The target is a bacterial protein of the MmcQ/YjbR family of DNA-binding proteins, possibly a single domain of it, from Hyphomicrobiales. Its binding site spans several strands, their adjoining loops and a short helical stretch.

Target sequence: MTPEDVRRIALELPAATEKSHFGKPDFRVRDRVFATLPEDGNAVVKLTRDQQEMMCAAEPAVFRPVDGGWGKQGWTLVMLAVADEKTLRSVLVTVWRNTAPATLRKAFDLAGGGNRIDVGQRN

Starting nanobody: QVQLVESGGGLVQPGGSLRLSCAASGFTLSDYDMGWFRQDPGKEREFVAALAWFGDDAAYADSVKGRFTISRDNAKNTLYLQMNNPKPEDTAVYYCARGTVYGFLYSASTVAYWGQGTQVTVSS

The two are predicted to dock like this:
Amino acid sequence: MTPEDVRRIALELPAATEKSHFGKPDFRVRDRVFATLPEDGNAVVKLTRDQQEMMCAAEPAVFRPVDGGWGKQGWTLVMLAVADEKTLRSVLVTVWRNTAPATLRKAFDLAGGGNRIDVGQRN
Amino acid sequence: QVQLVESGGGLVQPGGSLRLSCAASGFTLSDYDMGWFRQDPGKEREFVAALAWFGDDAAYADSVKGRFTISRDNAKNTLYLQMNNPKPEDTAVYYCARGTVYGFLYSASTVAYWGQGTQVTVSS
Repeated sequence: MTPEDVRRIALELPAATEKSHFGKPDFRVRDRVFATLPEDGNAVVKLTRDQQEMMCAAEPAVFRPVDGGWGKQGWTLVMLAVADEKTLRSVLVTVWRNTAPATLRKAFDLAGGGNRIDVGQRN
Repeated sequence: QVQLVESGGGLVQPGGSLRLSCAASGFTLSDYDMGWFRQDPGKEREFVAALAWFGDDAAYADSVKGRFTISRDNAKNTLYLQMNNPKPEDTAVYYCARGTVYGFLYSASTVAYWGQGTQVTVSS
């Protein structure tokens, strides 16, 4: 996958927006960041600690904690060169759900499975 | 011109509190990762806390987590470190730091600009 694939998938999510920060995109829902695109051609996503531990253990070639205290907060590097589209979509929906207000998640689920992204999960 | 000016350092008793300020000029503080580092004499500067440019997330060194809080005031272009329940081990020169635009601020190697430093002394 590529940074452009991240942009495409992230902006399909309900109320997702992009801000540019010195040419570096970040993706937000209600102005809260759930993913960023650093210069190195990878993505960084905000997982919960439990999600990070599980995903890094299951797919260590794809997911790695960010260095230092940021990794301890759940920020996780996504190795785009080896990630497939299914994995990337799944993690982007996961971190969007972690960040989106409960009312927005509920509205998404009440609108039914007709939304652009369907991970088979209900809130 | 980029300037970082620390203030609020001084002598504090264990269990007290102290608030450090860093007035930024020459740039918009909310465009960068901002942080605090500290240095004991003869040692390397160590990471204390950082705030992401989007302002929602902070990272802390394990030694200060739960006691120190980083924050900012975008209207004043000022970064803060609230130091609650300081210990003698927190005695150091504290530096305000601005990160690069290329990644998270987490170590001295990721600092683009340093302040002059302010002394904090925790004593009986």

Both chains are numbered sequentially, without an antibody numbering scheme. All structures and mutation effects here were computed, not measured. Each round mutated the parent sequence, meaning the best nanobody up to that point, initially the one above.

Round 1 tried V101N in CDR3, where the valine rested against target F22. Predicted affinity was essentially unchanged. Asparagine kept that contact, although binder W53 lost touch with target H21. The position apparently tolerated a small polar group, but the parent sequence was retained.

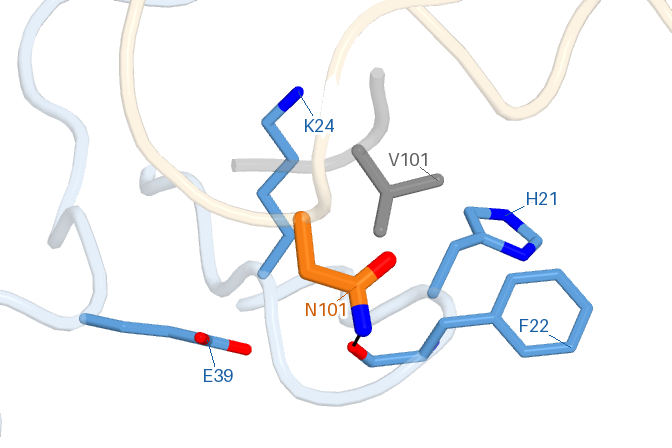
V101N near target H21, F22, K24 and E39, with the old side chain gray, the new one orange and target residues blue. Dashes in these pictures mark polar contacts in a single prediction; the text follows the consensus of the predictions, so the two can differ.

In round 2, Y106W replaced a CDR3 tyrosine lying against target D67. The variant ranked worse, and its placement on the target was uncertain. The larger indole may have been hard to accommodate beside this loop.

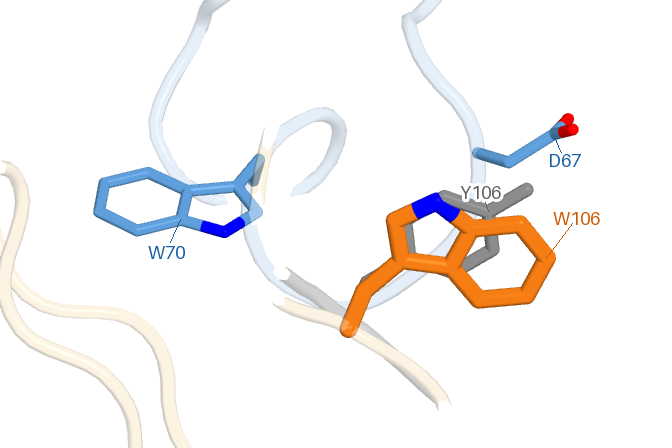
Y106W beside target D67 and W70.

Round 3 made A50K in CDR2, at an alanine touching target W70. Predicted affinity decreased, and no reliable complex emerged. A long, charged side chain probably fitted poorly where a methyl group had met the ring.

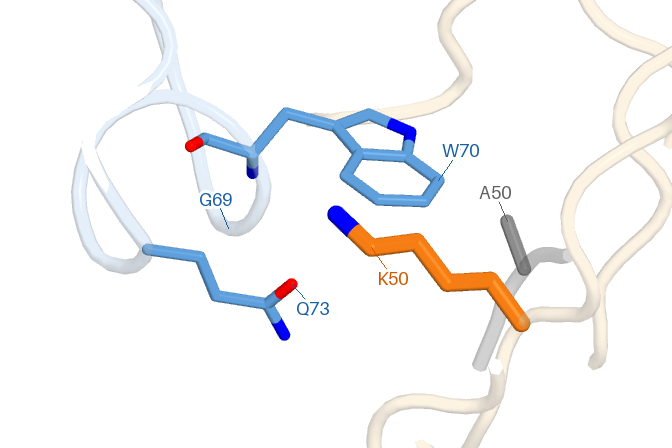
A50K with target G69, W70 and Q73.

Round 4 combined A52G+D57E in CDR2. A52 touched target W70, while D57 formed a salt bridge with target K46 and a hydrogen bond to W75. The pair came out behind in the prediction, with no dependable binding geometry. Glycine removes a methyl group and loosens the backbone, while glutamate preserves the charge, but their effects could not be separated.

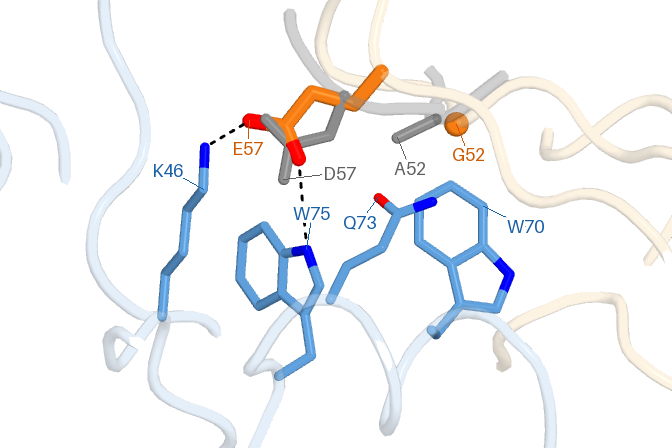
A52G+D57E near target K46, W70, Q73 and W75.

Round 5 tested A52I+D57L+F104Y, changing those same two positions and a CDR3 phenylalanine nestled among target V44, V66, W70 and W75. Predicted affinity was lower, and the docking was unresolved. Crowding at 52, loss of the salt bridge or a hydroxyl in the hydrophobic pocket could each have contributed.

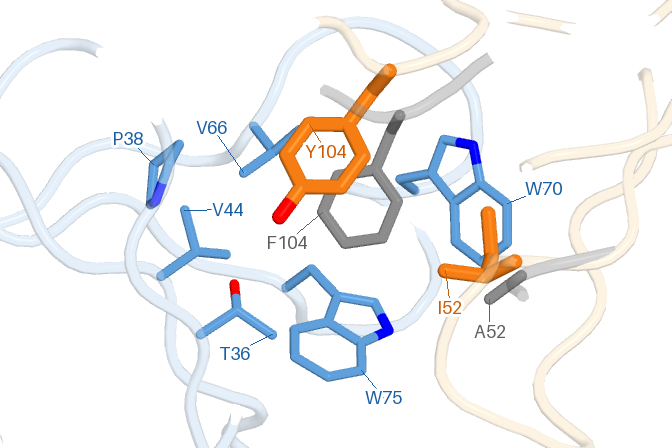
A52I and F104Y near target V44, V66, W70 and W75, with the variant laid onto the earlier design's pose.

In round 6, A52G+D57S+V101E altered the residues facing target W70, K46 and F22, respectively. This ranked worse and gave no trustworthy contacts. Serine cannot form a salt bridge, which was one possible cost among the three changes.

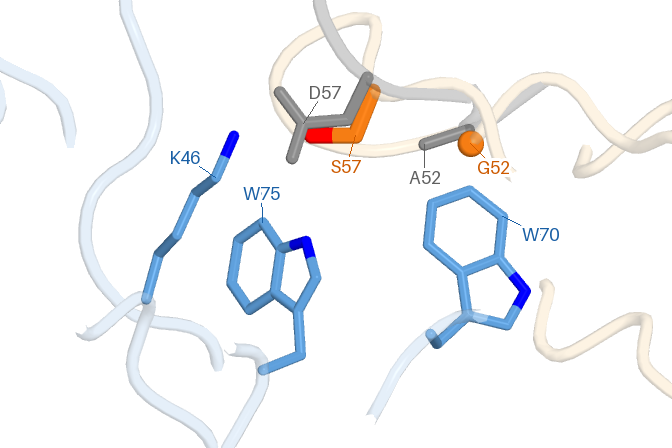
A52G and D57S near target K46, W70 and W75, with the variant laid onto the earlier design's pose.

Round 7 introduced A50P+L105F+Y106W. A50 touched target W70, L105 hydrogen-bonded to it through the backbone, and Y106 met target D67. Predicted affinity decreased, leaving the arrangement uncertain. Y106W had already been unfavorable alone, so this said little about the other two mutations.

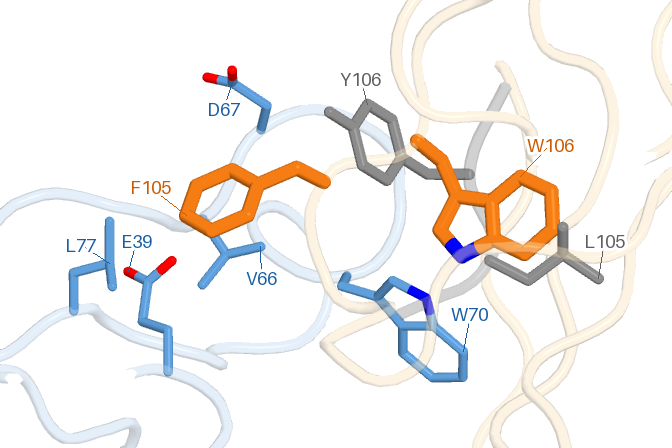
L105F and Y106W near target V66, D67, W70 and L77.

Round 8 paired D57W+A59S, replacing the acid that held target K46 and W75 and an alanine against target G69 and W70. The variant came out behind in the prediction and could not be placed reliably. Giving up the charge pair and making a nonpolar contact more polar were both plausible causes.

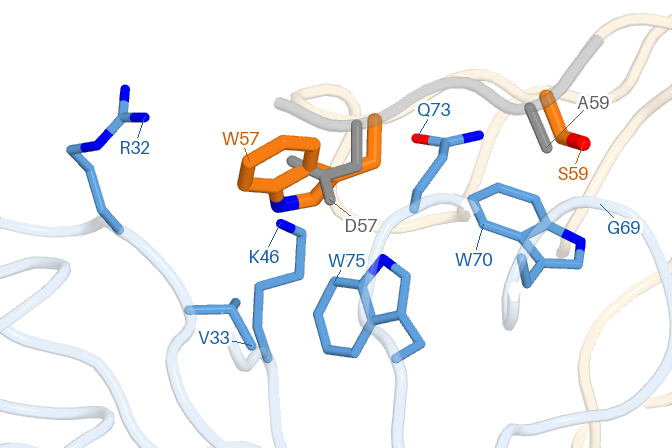
D57W+A59S near target K46, G69, W70 and W75.

Round 9 tried A52G+D57S, again at the contacts with target W70, K46 and W75. Predicted affinity was lower, with no well-defined complex. The setback in round 6 therefore did not require V101E. All three A52G variants had fared poorly, but each had also changed D57.

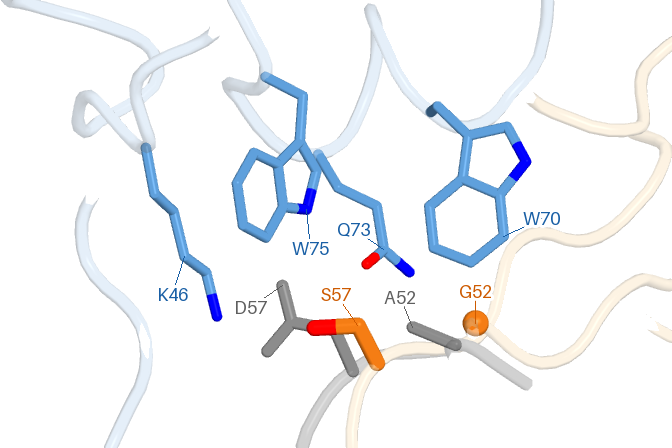
A52G+D57S with target K46, W70, Q73 and W75.

Round 10 isolated F104Y, at the ring surrounded by target V44, V66, W70 and W75. It ranked worse, and its binding mode was unclear. Since only a hydroxyl was added, the pocket probably lacked either room or a hydrogen-bonding partner for it.

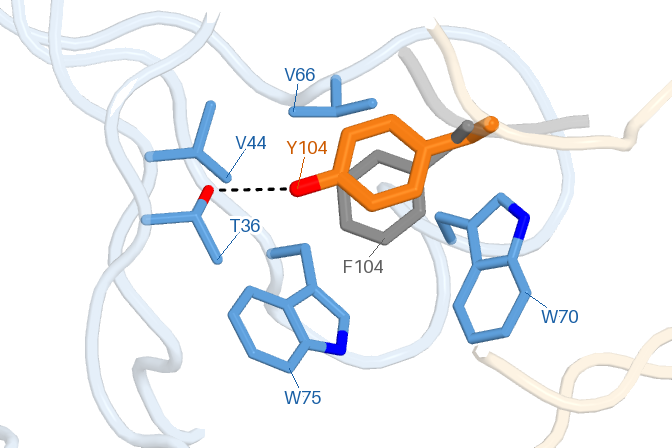
F104Y among target T36, V44, V66, W70 and W75.

In round 11, D56K changed a CDR2 aspartate that only grazed target D31, R32 and V33. Predicted affinity decreased, and no convincing docking was found. A positive charge near target R32 may have been unwelcome. Rounds 2 through 11 thus left the parent sequence untouched.

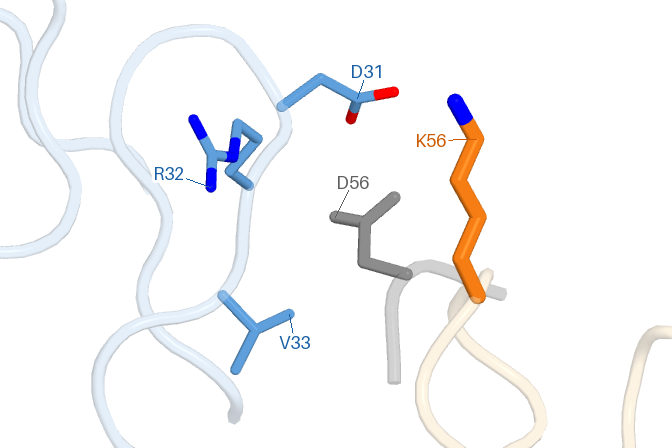
D56K beside target D31, R32 and V33.

Round 12 tested D56Y+V101P, at that lightly engaged aspartate and the valine against target F22. Predicted affinity increased, and this became the parent sequence. Y56 lay against target R32 and hydrogen-bonded to the V33 backbone, while P101 only brushed F22 and K24. Binder W53 gained contact with target K24, although binder D31 lost its backbone hydrogen bond to H21 and D57 no longer pressed against W75. Tyrosine suits an arginine neighbor and offered the more visible explanation, but proline might also have helped by stiffening CDR3.

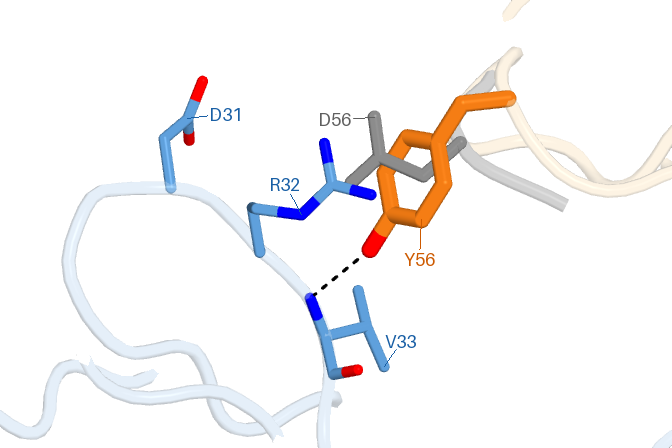
D56Y beside target D31, R32 and V33.

Round 13 made Y106Q, where the tyrosine now both touched and hydrogen-bonded to target D67. The variant came out ahead in the prediction and was carried forward. Glutamine gave up that hydrogen bond but contacted both D67 and W70. Taken with Y106W, this suggested that a slim, flexible side chain fitted the loop better than a bulky ring.

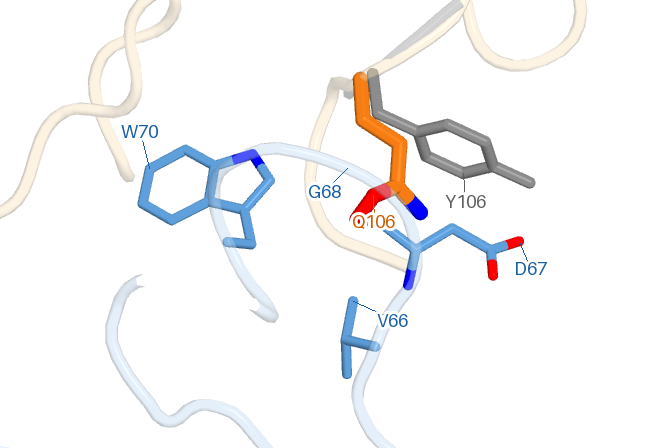
Y106Q near target V66, D67, G68 and W70.

Round 14 combined Y32F+D57E+A59L. Y32, in CDR1, lay against target F22, D57 bonded to K46 and W75, and A59 touched G69 and W70. Predicted affinity was higher, so all three entered the parent sequence. F32 and L59 kept their predecessors' partners, and E57 retained both polar interactions while also resting against W75. Binder Q106 shifted from target D67 to a hydrogen bond with the G69 backbone. Glutamate's reach and leucine's larger nonpolar surface may have improved the fit, though no mutation could be credited alone. D57E was evidently acceptable here, which cast more suspicion on A52G in round 4.

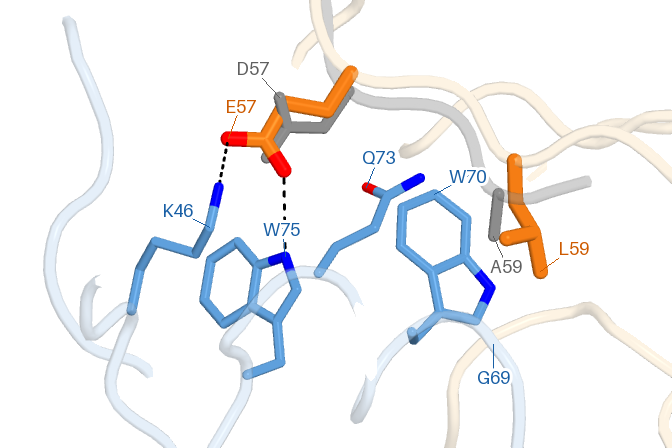
D57E and A59L near target K46, G69, W70, Q73 and W75.

In round 15, E57P+L59G replaced the glutamate bonded to target K46 and W75 and the leucine against G69 and W70. Predicted affinity decreased sharply, and the mutations were discarded. No reliable complex remained. Proline cannot make glutamate's polar interactions, glycine has no side chain to cover W70, and either could have distorted the CDR2 backbone.

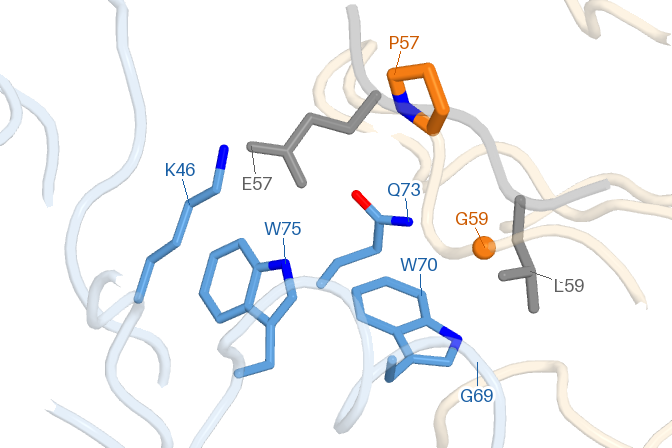
E57P+L59G near target K46, G69, W70, Q73 and W75.

Round 16 tried Y102N in CDR3, where the ring leaned on target E39. It ranked better and became the parent sequence. Asparagine hydrogen-bonded to the E39 backbone, and binder P101 settled against target F22, while W53 lost contact with K24. A compact amide probably matched this polar loop better than a ring did.

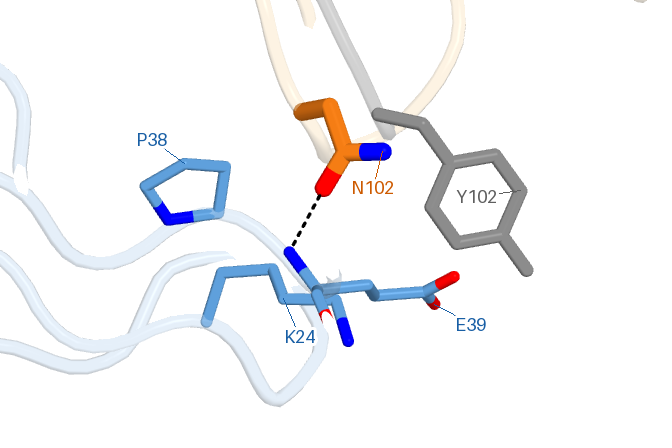
Y102N with target K24, P38 and E39.

Round 17 tested Y56E, at the tyrosine that met target R32 and hydrogen-bonded to the V33 backbone. The variant came out far behind in the prediction and was dropped. Glutamate still touched R32 but lost the bond to V33. Binder W53 also lost a hydrogen bond to target H21, although P101 gained a backbone one to K24. Opposite charge was apparently no substitute for tyrosine's ring and donor hydroxyl.

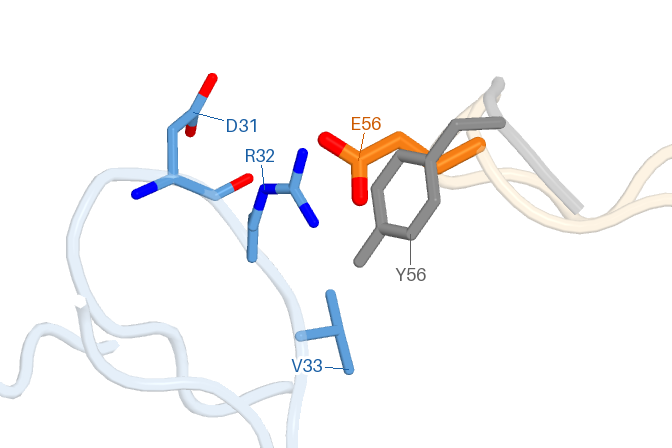
Y56E beside target D31, R32 and V33.

Round 18 made F32K, at the CDR1 ring against target F22. Predicted affinity stayed about level, and the parent sequence was kept. Lysine still contacted F22, perhaps through its aliphatic stem, while binder D31 and R98 gained contacts with target H21 and F22, respectively. An aromatic ring seemed dispensable here.

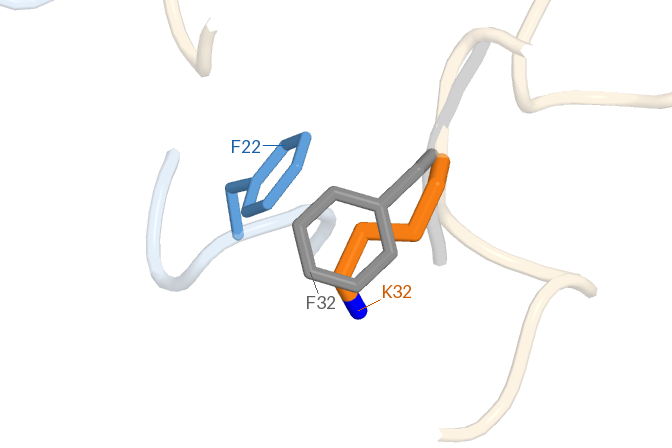
F32K beside target F22.

The best design overall came from round 16 and carried Y32F+D56Y+D57E+A59L+V101P+Y102N+Y106Q. Its predicted affinity was far higher than the starting nanobody's, and its interface was modelled with confidence.

Final sequence: QVQLVESGGGLVQPGGSLRLSCAASGFTLSDFDMGWFRQDPGKEREFVAALAWFGYEALYADSVKGRFTISRDNAKNTLYLQMNNPKPEDTAVYYCARGTPNGFLQSASTVAYWGQGTQVTVSS

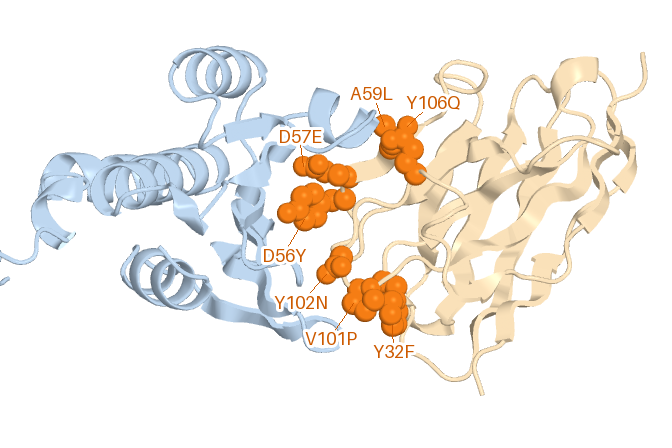
The whole final complex, with the target pale blue, the binder pale orange and side chains that differ from the start shown as orange spheres.

For this target, the predictions favored a nonpolar core around its W70 and W75. Binder F104 filled the pocket those residues formed with T36, V44 and V66, while A52 and L59 met W70 and F54 covered V33 and W75. Binder W53 hydrogen-bonded to target H21 and D26, though neither it nor F54 was varied.

Around that core, the predictions favored an acid at binder position 57 for target K46 and W75, tyrosine at 56 for R32 and V33, and amides at 102 and 106 for the backbones of E39 and G69. Positions 32 and 101, facing target F22, were more forgiving. The changes to avoid, by the same predictions, were a hydroxyl on F104, lysine at 50, tryptophan at 106 and lysine or glutamate at 56. Replacing A52 or removing the acid at 57 also looked unfavorable, though both were only tried alongside other mutations.